# Nanobody substitutions against a SnoaL-like protein

The target is a SnoaL-like domain-containing protein from Elstera.

Target sequence: MTSVPPIDPFQRYLENLTAETVPHLAELVAGDVRFIDPFHDVSGIAATERVFAAIFVSLKNVRFTVIDKAWSGNAWYLRWRFEAERPQGGQILAFDGMSELYFDADNRVRLYRDHWDAATGFYEKLPVLGWVLRLLRRKIASAA

Starting nanobody, numbered sequentially rather than by an antibody scheme: EVQLVESGGGLVQAGGSLRLSCVASGITISKAYMAWYRQPPGNERDWVATIYKSRTLYADSVKGRFTVSRDNAKNTLYLQMNSLEPEDTATYYCWDVIRDIWGQGTLVTVSS

Computed backbone of the complex, before any changes:
Amino acid sequence: MTSVPPIDPFQRYLENLTAETVPHLAELVAGDVRFIDPFHDVSGIAATERVFAAIFVSLKNVRFTVIDKAWSGNAWYLRWRFEAERPQGGQILAFDGMSELYFDADNRVRLYRDHWDAATGFYEKLPVLGWVLRLLRRKIASAA
Amino acid sequence: EVQLVESGGGLVQAGGSLRLSCVASGITISKAYMAWYRQPPGNERDWVATIYKSRTLYADSVKGRFTVSRDNAKNTLYLQMNSLEPEDTATYYCWDVIRDIWGQGTLVTVSS
């Protein structure tokens, strides 16, 4: 009795996500969901909600746009673009990423892994640290 | 130091009402991203409600029966629970989501 879990509710959640709608994640994930990204590896609805809530209180005009999606036979993969602005100075943060989603028997996400490049998407946008990372990355690339 | 202290739990019969309080110190509750969670016996914590700025959201299981409010003068968050059902039996926690600070919880038991 294995069918492809419906992805449209999750895609709509991401694409309409605001600070106020973050808690609706609780209706889409398992109670023991594990969420993993470049900065986090947390378990449970509350811990996962906190990760998402922090994005929206820290940044302005946050938007996810789903570019493509694929079912592998055991996981959904959503490729998306993330865009946001810093509250002060208006620096634009924009990068692509991919969500790897495993569903339980009740069609709730049990494993939620986000893949994206933290160096280019985040660290290099910081004032001082960004200068250091860009220099280091250039040196590593040229050494080859 | 941020502290959250819940109170108002107790035993109530099905169909009854309770009001839970969460008194905050070390933060300004009107500016905080606050949530109510509950933990039924032997189960994981479940989301109940969230308040941030002027907006409140409720889990489907409590929508229409529970109401979140604030008293900014008392720096207190409330959860008004009406039409209680035995399935609402749980320890209720308030949570400063961003700071990751939980209260100690208050037990609500709903008997049929």

All structures and outcomes here are computed predictions, untested by experiment.

## Tyrosine 52 to phenylalanine, leucine 57 to isoleucine, tryptophan 95 to tyrosine

Would these substitutions weaken predicted binding relative to the template, the best design so far? Yes, greatly, so the starting nanobody stays. In its CDR2 loop, Tyr52 rests on target Ala19 and Val57, and Leu57 on target Glu20, Pro23 and His24. In CDR3, Trp95 meets target Ala46 and Arg50. The variant has no reliable pose, and no single substitution can be blamed.

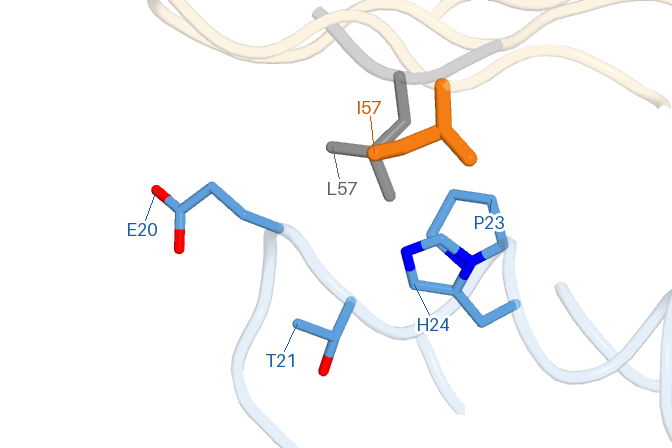
Leucine 57 to isoleucine near target Glu20, Pro23 and His24, with the old side chain gray, the new orange and target residues blue. In every panel, a dashed line is a polar contact in that particular model; the discussion ignores those that don't recur across predictions.

## Leucine 57 to tryptophan, alanine 59 to glutamine, valine 97 to leucine

Is this trio a predicted upgrade? No, it is a large downgrade and is dropped. The template's Ala59 only grazes target Glu27, while its Val97 packs against target Arg50 and makes a backbone hydrogen bond with it. All three side chains grow, so crowding may explain why no convincing complex emerges.

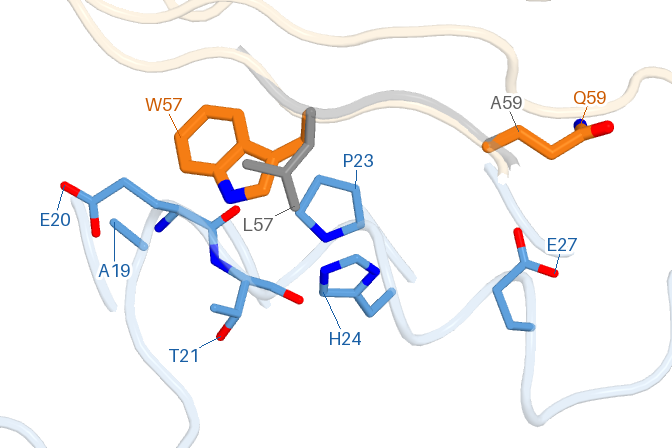
Leucine 57 to tryptophan and alanine 59 to glutamine, overlaid on the template's pose near target Glu20, His24 and Glu27.

## Leucine 57 to phenylalanine

Keep, cut or indifferent? Cut, since predicted binding worsens. The ring retains target Glu20 but loses Pro23 and His24. Binder Arg55 gains a salt bridge to target Glu20, but binder Thr50 stops packing on target Pro23, as do binder Tyr37 and Trp102 on target Ala46. The rigid ring may disturb how the whole face sits.

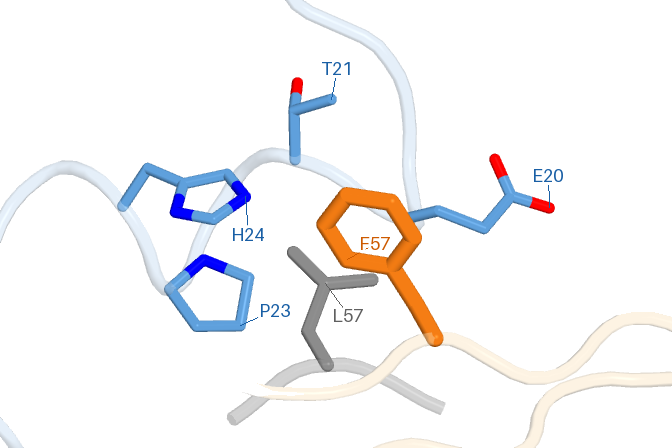
Leucine 57 to phenylalanine beside target Glu20, Pro23 and His24.

## Arginine 55 to tryptophan

Would the modelled complex be more or less stable? Much less stable, and the template stands. Its Arg55, in CDR2, lies against target Glu20. Tryptophan removes a positive charge beside that acid and adds rigid bulk, and the binder cannot be placed with confidence.

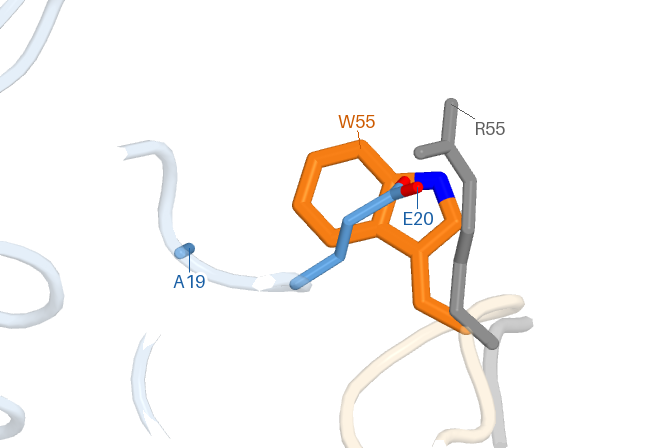
Arginine 55 to tryptophan near target Ala19 and Glu20.

## Leucine 57 to methionine

What does this do to predicted binding? It strengthens it, and this design becomes the template. Met57 keeps target Glu20 and His24 while giving up Pro23, and the binder's framework Trp47 now reaches target His24 too. An unbranched, flexible chain may let its neighbours settle against this helix.

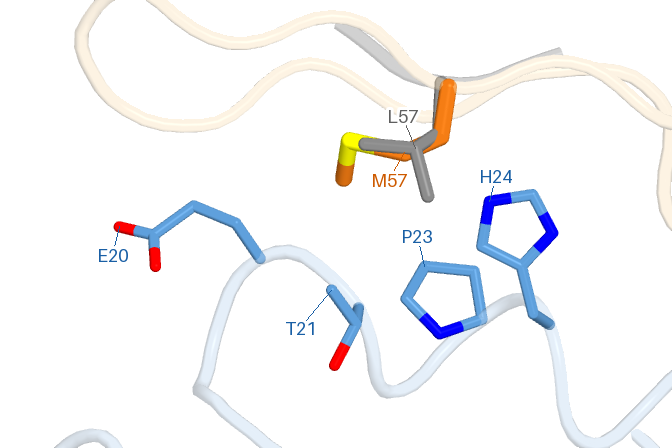
Leucine 57 to methionine beside target Glu20, Pro23 and His24.

## Arginine 55 to tryptophan, with Met57

Is this variant expected to bind less well than the new template? Yes, far less well, so Arg55 stays. The tryptophan does find a place, adding target Ala19 to the Glu20 contact that arginine made. The contacts alone do not explain the drop.

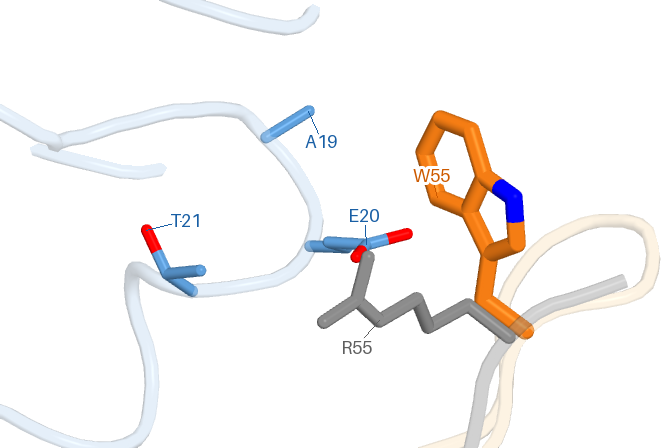
Arginine 55 to tryptophan beside target Ala19, Glu20 and Thr21.

## Tyrosine 58 to tryptophan, valine 97 to threonine, aspartate 100 to asparagine

Do these make an upgrade in predicted binding? No, a downgrade, and none is kept. Binder position 58 still just brushes target His24 and Glu27, while positions 97 and 100 retain their contacts with target Arg50. Neutralising Asp100 beside that arginine could be the cost, but this design does not isolate it.

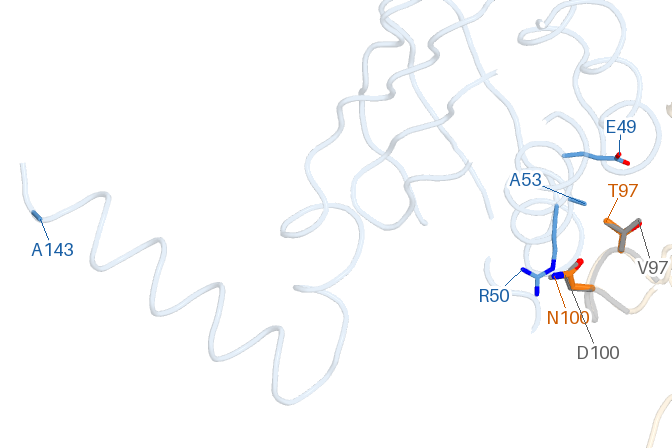
Valine 97 to threonine and aspartate 100 to asparagine near target Glu49, Arg50 and Ala53.

## Tyrosine 33 to arginine

Is this one to keep or cut? Cut, because predicted binding falls sharply. Binder Tyr33, in CDR1, hydrogen-bonds to the backbone of target Ala19 and packs on target Ala53 and Val57. Arginine can also donate hydrogen bonds, but in this setting it yields no dependable pose.

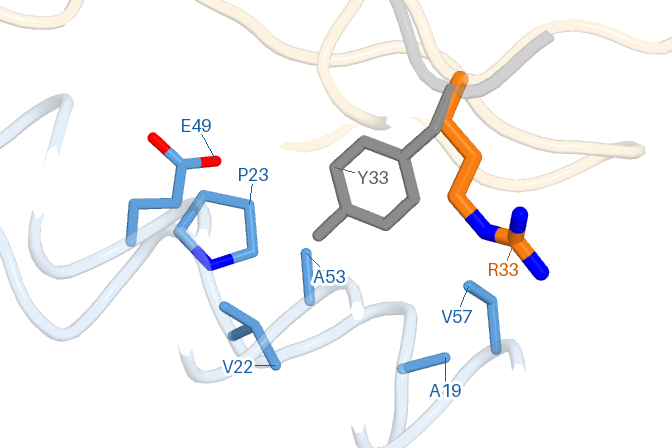
Tyrosine 33 to arginine, overlaid on the template's pose near target Ala19, Ala53 and Val57.

## Tyrosine 33 to glycine, arginine 55 to serine, aspartate 100 to proline

Would these steady or unsettle the predicted complex? They unsettle it greatly and are discarded. The substitutions remove binder side chains that meet target Ala19, Glu20 and Arg50, and proline also constrains the CDR3 backbone. Any of these could account for the lack of a credible pose.

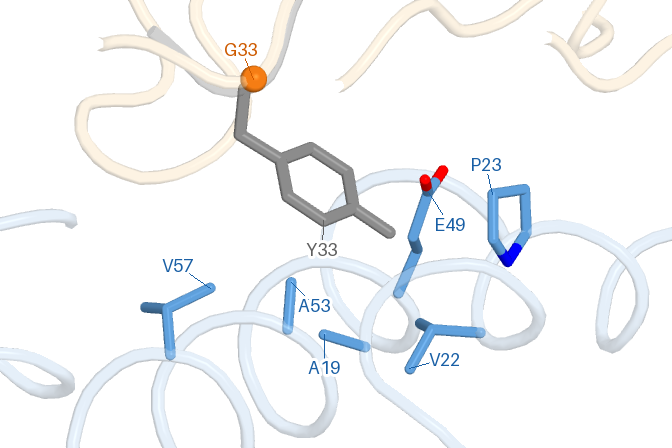
Tyrosine 33 to glycine, overlaid on the template's pose near target Ala19, Ala53 and Val57.

## Tyrosine 33 to tryptophan

What follows for predicted binding? It becomes much weaker, with no trustworthy pose, so Tyr33 remains. Aromatic character is evidently not enough. The wider ring may fit poorly by target Ala53, or hold its hydrogen-bond donor away from the backbone of target Ala19.

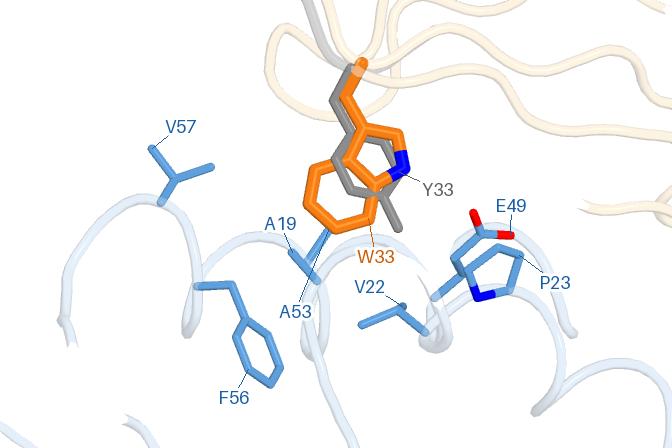
Tyrosine 33 to tryptophan among target Ala19, Ala53, Phe56 and Val57.

## Lysine 53 to arginine, methionine 57 to tyrosine, alanine 59 to arginine

Would this variant bind less well in the prediction? Yes, and the template is unchanged. Binder Lys53 skims target Glu20, whereas its replacement makes no lasting contact. Binder Tyr57 keeps target Glu20 but trades His24 for Thr21, echoing phenylalanine's loss of His24. A new salt bridge from binder Arg59 to target Glu27 does not rescue the combination.

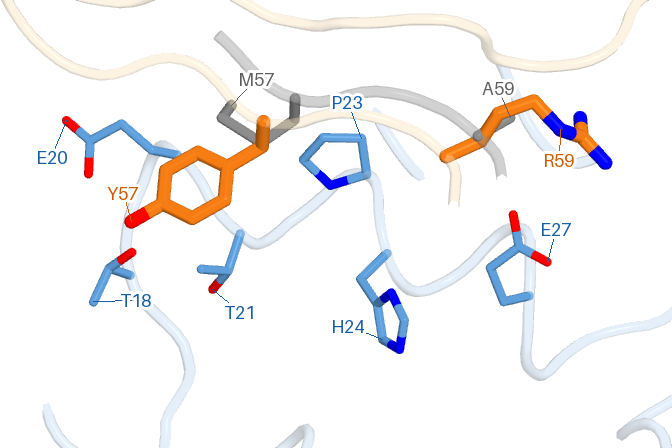
Methionine 57 to tyrosine and alanine 59 to arginine near target Glu20, Thr21, His24 and Glu27.

## Tyrosine 52 to arginine, alanine 59 to lysine, arginine 99 to tryptophan

Is this set a step up for predicted binding? No, it is a long step down and is rejected, with the pose left uncertain. The template's Tyr52 covers target Ala19, Glu20 and Val57, while its Ala59 and Arg99 hardly reach target Glu27 and Arg50, respectively. Losing the ring from a largely nonpolar patch is a plausible cause, though not an isolated one.

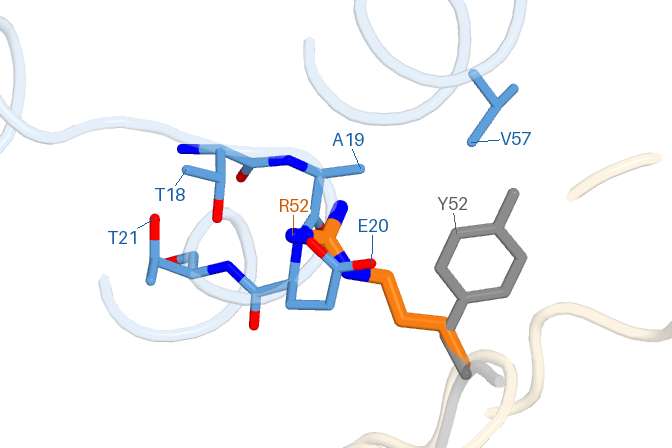
Tyrosine 52 to arginine, overlaid on the template's pose near target Ala19, Glu20 and Val57.

## Tyrosine 33 to aspartate, lysine 53 to tyrosine, tyrosine 58 to valine

What is the call on these three? Cut, as predicted binding is far worse and no clear pose forms. Binder positions 53 and 58 had only marginal contacts, so suspicion falls on position 33. Aspartate is short and ordinarily cannot donate a hydrogen bond to the backbone of target Ala19.

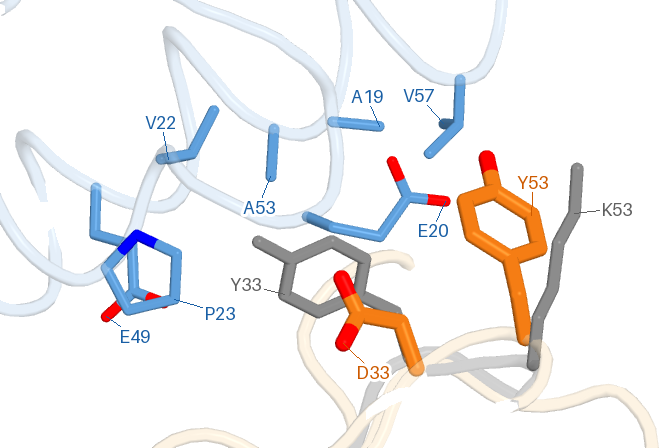
Tyrosine 33 to aspartate and lysine 53 to tyrosine, overlaid on the template's pose near target Ala19, Glu20 and Ala53.

## Isoleucine 98 to leucine

Does the modelled complex gain or lose stability? It gains, making this the template. Like isoleucine, Leu98 in CDR3 makes a backbone hydrogen bond with target Arg50 and packs on target Ala53, Ala54 and Val57. Elsewhere, binder Asp60 now packs against target Glu27. Moving the side-chain branch outward may suit this nonpolar helix face, though the contacts reveal little difference.

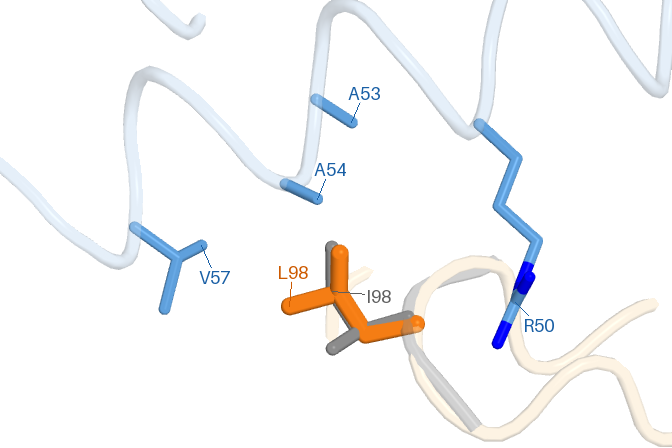
Isoleucine 98 to leucine beside target Arg50, Ala53, Ala54 and Val57.

## Arginine 55 to tryptophan, with Met57 and Leu98

How does predicted binding respond? It weakens greatly, and the template holds. Binder Arg55 still lies on target Glu20, and replacing it leaves no reliable pose. The change in CDR3 has not made this substitution tolerable.

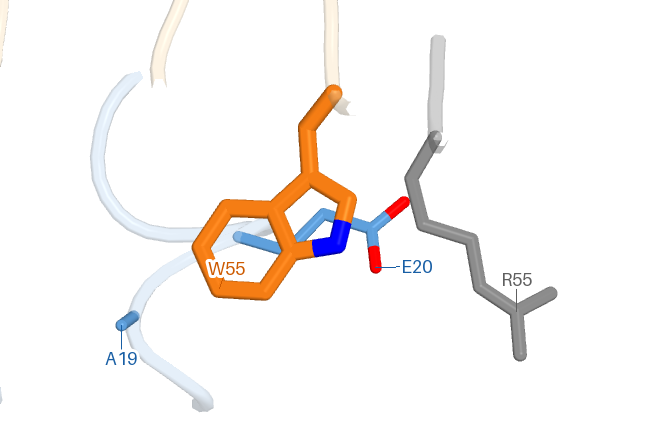
Arginine 55 to tryptophan near target Ala19 and Glu20.

## Tyrosine 33 to arginine, arginine 55 to tryptophan, methionine 57 to alanine

Is this variant predicted to bind less well? No, it is predicted to bind better, and all three substitutions enter the template. Binder Arg33 preserves tyrosine's hydrogen bond to the target Ala19 backbone and its packing on target Ala53. Binder Trp55 covers target Ala19 and Glu20. Where Met57 packed on target Glu20, Thr21 and His24, alanine makes only glancing contacts. Binder Glu44 gains target Asp32, while binder Leu98 loses target Ala54.

The first two substitutions each fared far worse alone, so their effects depend on context. Perhaps alanine makes room for tryptophan, or Arg33 restores the positive charge lost at position 55. No design separates these possibilities.

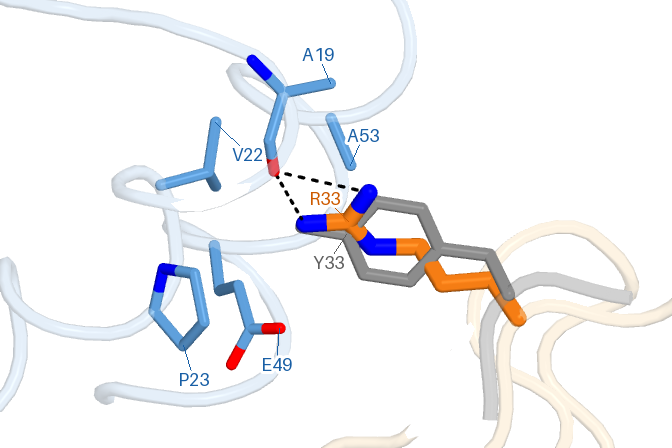
Tyrosine 33 to arginine among target Ala19, Glu49 and Ala53.

## Arginine 33 to valine

Does valine upgrade predicted binding? No, it is a large downgrade without a convincing pose, so Arg33 stays. Valine is short and has no side-chain donor, which suggests that reaching the backbone of target Ala19 matters.

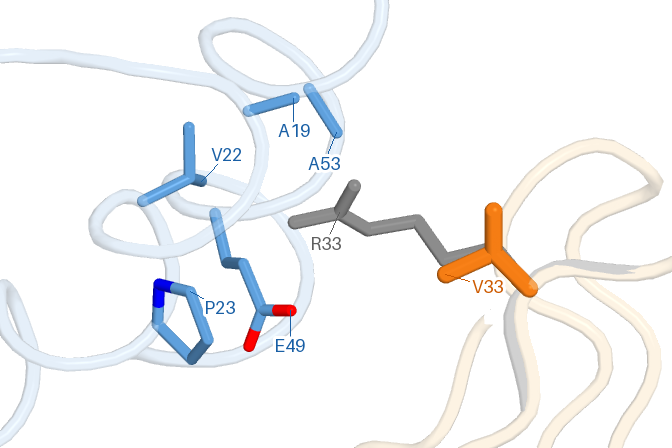
Arginine 33 to valine, overlaid on the template's pose near target Ala19 and Ala53.

## Aspartate 100 to glutamate

Keep it or cut it? Cut, for predicted binding is far worse. Binder Asp100 packs on target Arg50, but glutamate scarcely meets it and the pose shifts. Binder Trp95 loses its packing on that arginine, Val97 loses its backbone hydrogen bond to it, and Glu44 leaves target Asp32. The charge is unchanged, so the extra length is the likely problem.

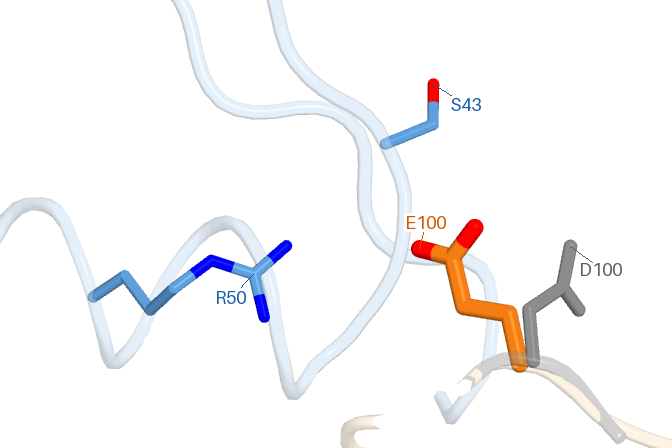
Aspartate 100 to glutamate near target Ser43 and Arg50, with the old binder overlaid on the new pose.

## What this target wants from a binder

The best design carries Arg33, Trp55, Ala57 and Leu98. It is predicted to bind far better than the starting nanobody, with a confidently modelled interface.

Its sequence: EVQLVESGGGLVQAGGSLRLSCVASGITISKARMAWYRQPPGNERDWVATIYKSWTAYADSVKGRFTVSRDNAKNTLYLQMNSLEPEDTATYYCWDVLRDIWGQGTLVTVSS

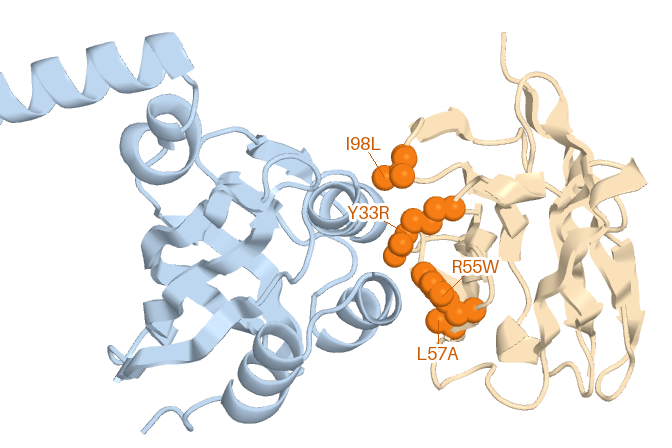
The final complex, with the target pale blue, the binder pale orange and side chains that differ from the start as orange spheres.

The predictions favor a long hydrogen-bond donor at binder position 33 that reaches the backbone of target Ala19. Tyrosine serves with Arg55, while arginine serves alongside Trp55 and Ala57, a trio best transferred together.

Around target Arg50, they favor binder Trp95, Val97 and the short, acidic Asp100, with backbone hydrogen bonds from positions 97 and 98. Leucine at 98 suits the nonpolar target Ala53 and Val57.

Framework aromatics, never varied here, complete the modelled interface. Binder Trp47 covers target Pro23, His24 and Ala26, binder Tyr37 and Trp102 meet target Ala46, and Tyr37 also hydrogen-bonds to target Glu49.

The predictions argue against aromatic rings at binder position 57, valine or tryptophan at 33, glutamate at 100, and introducing Arg33 or Trp55 alone.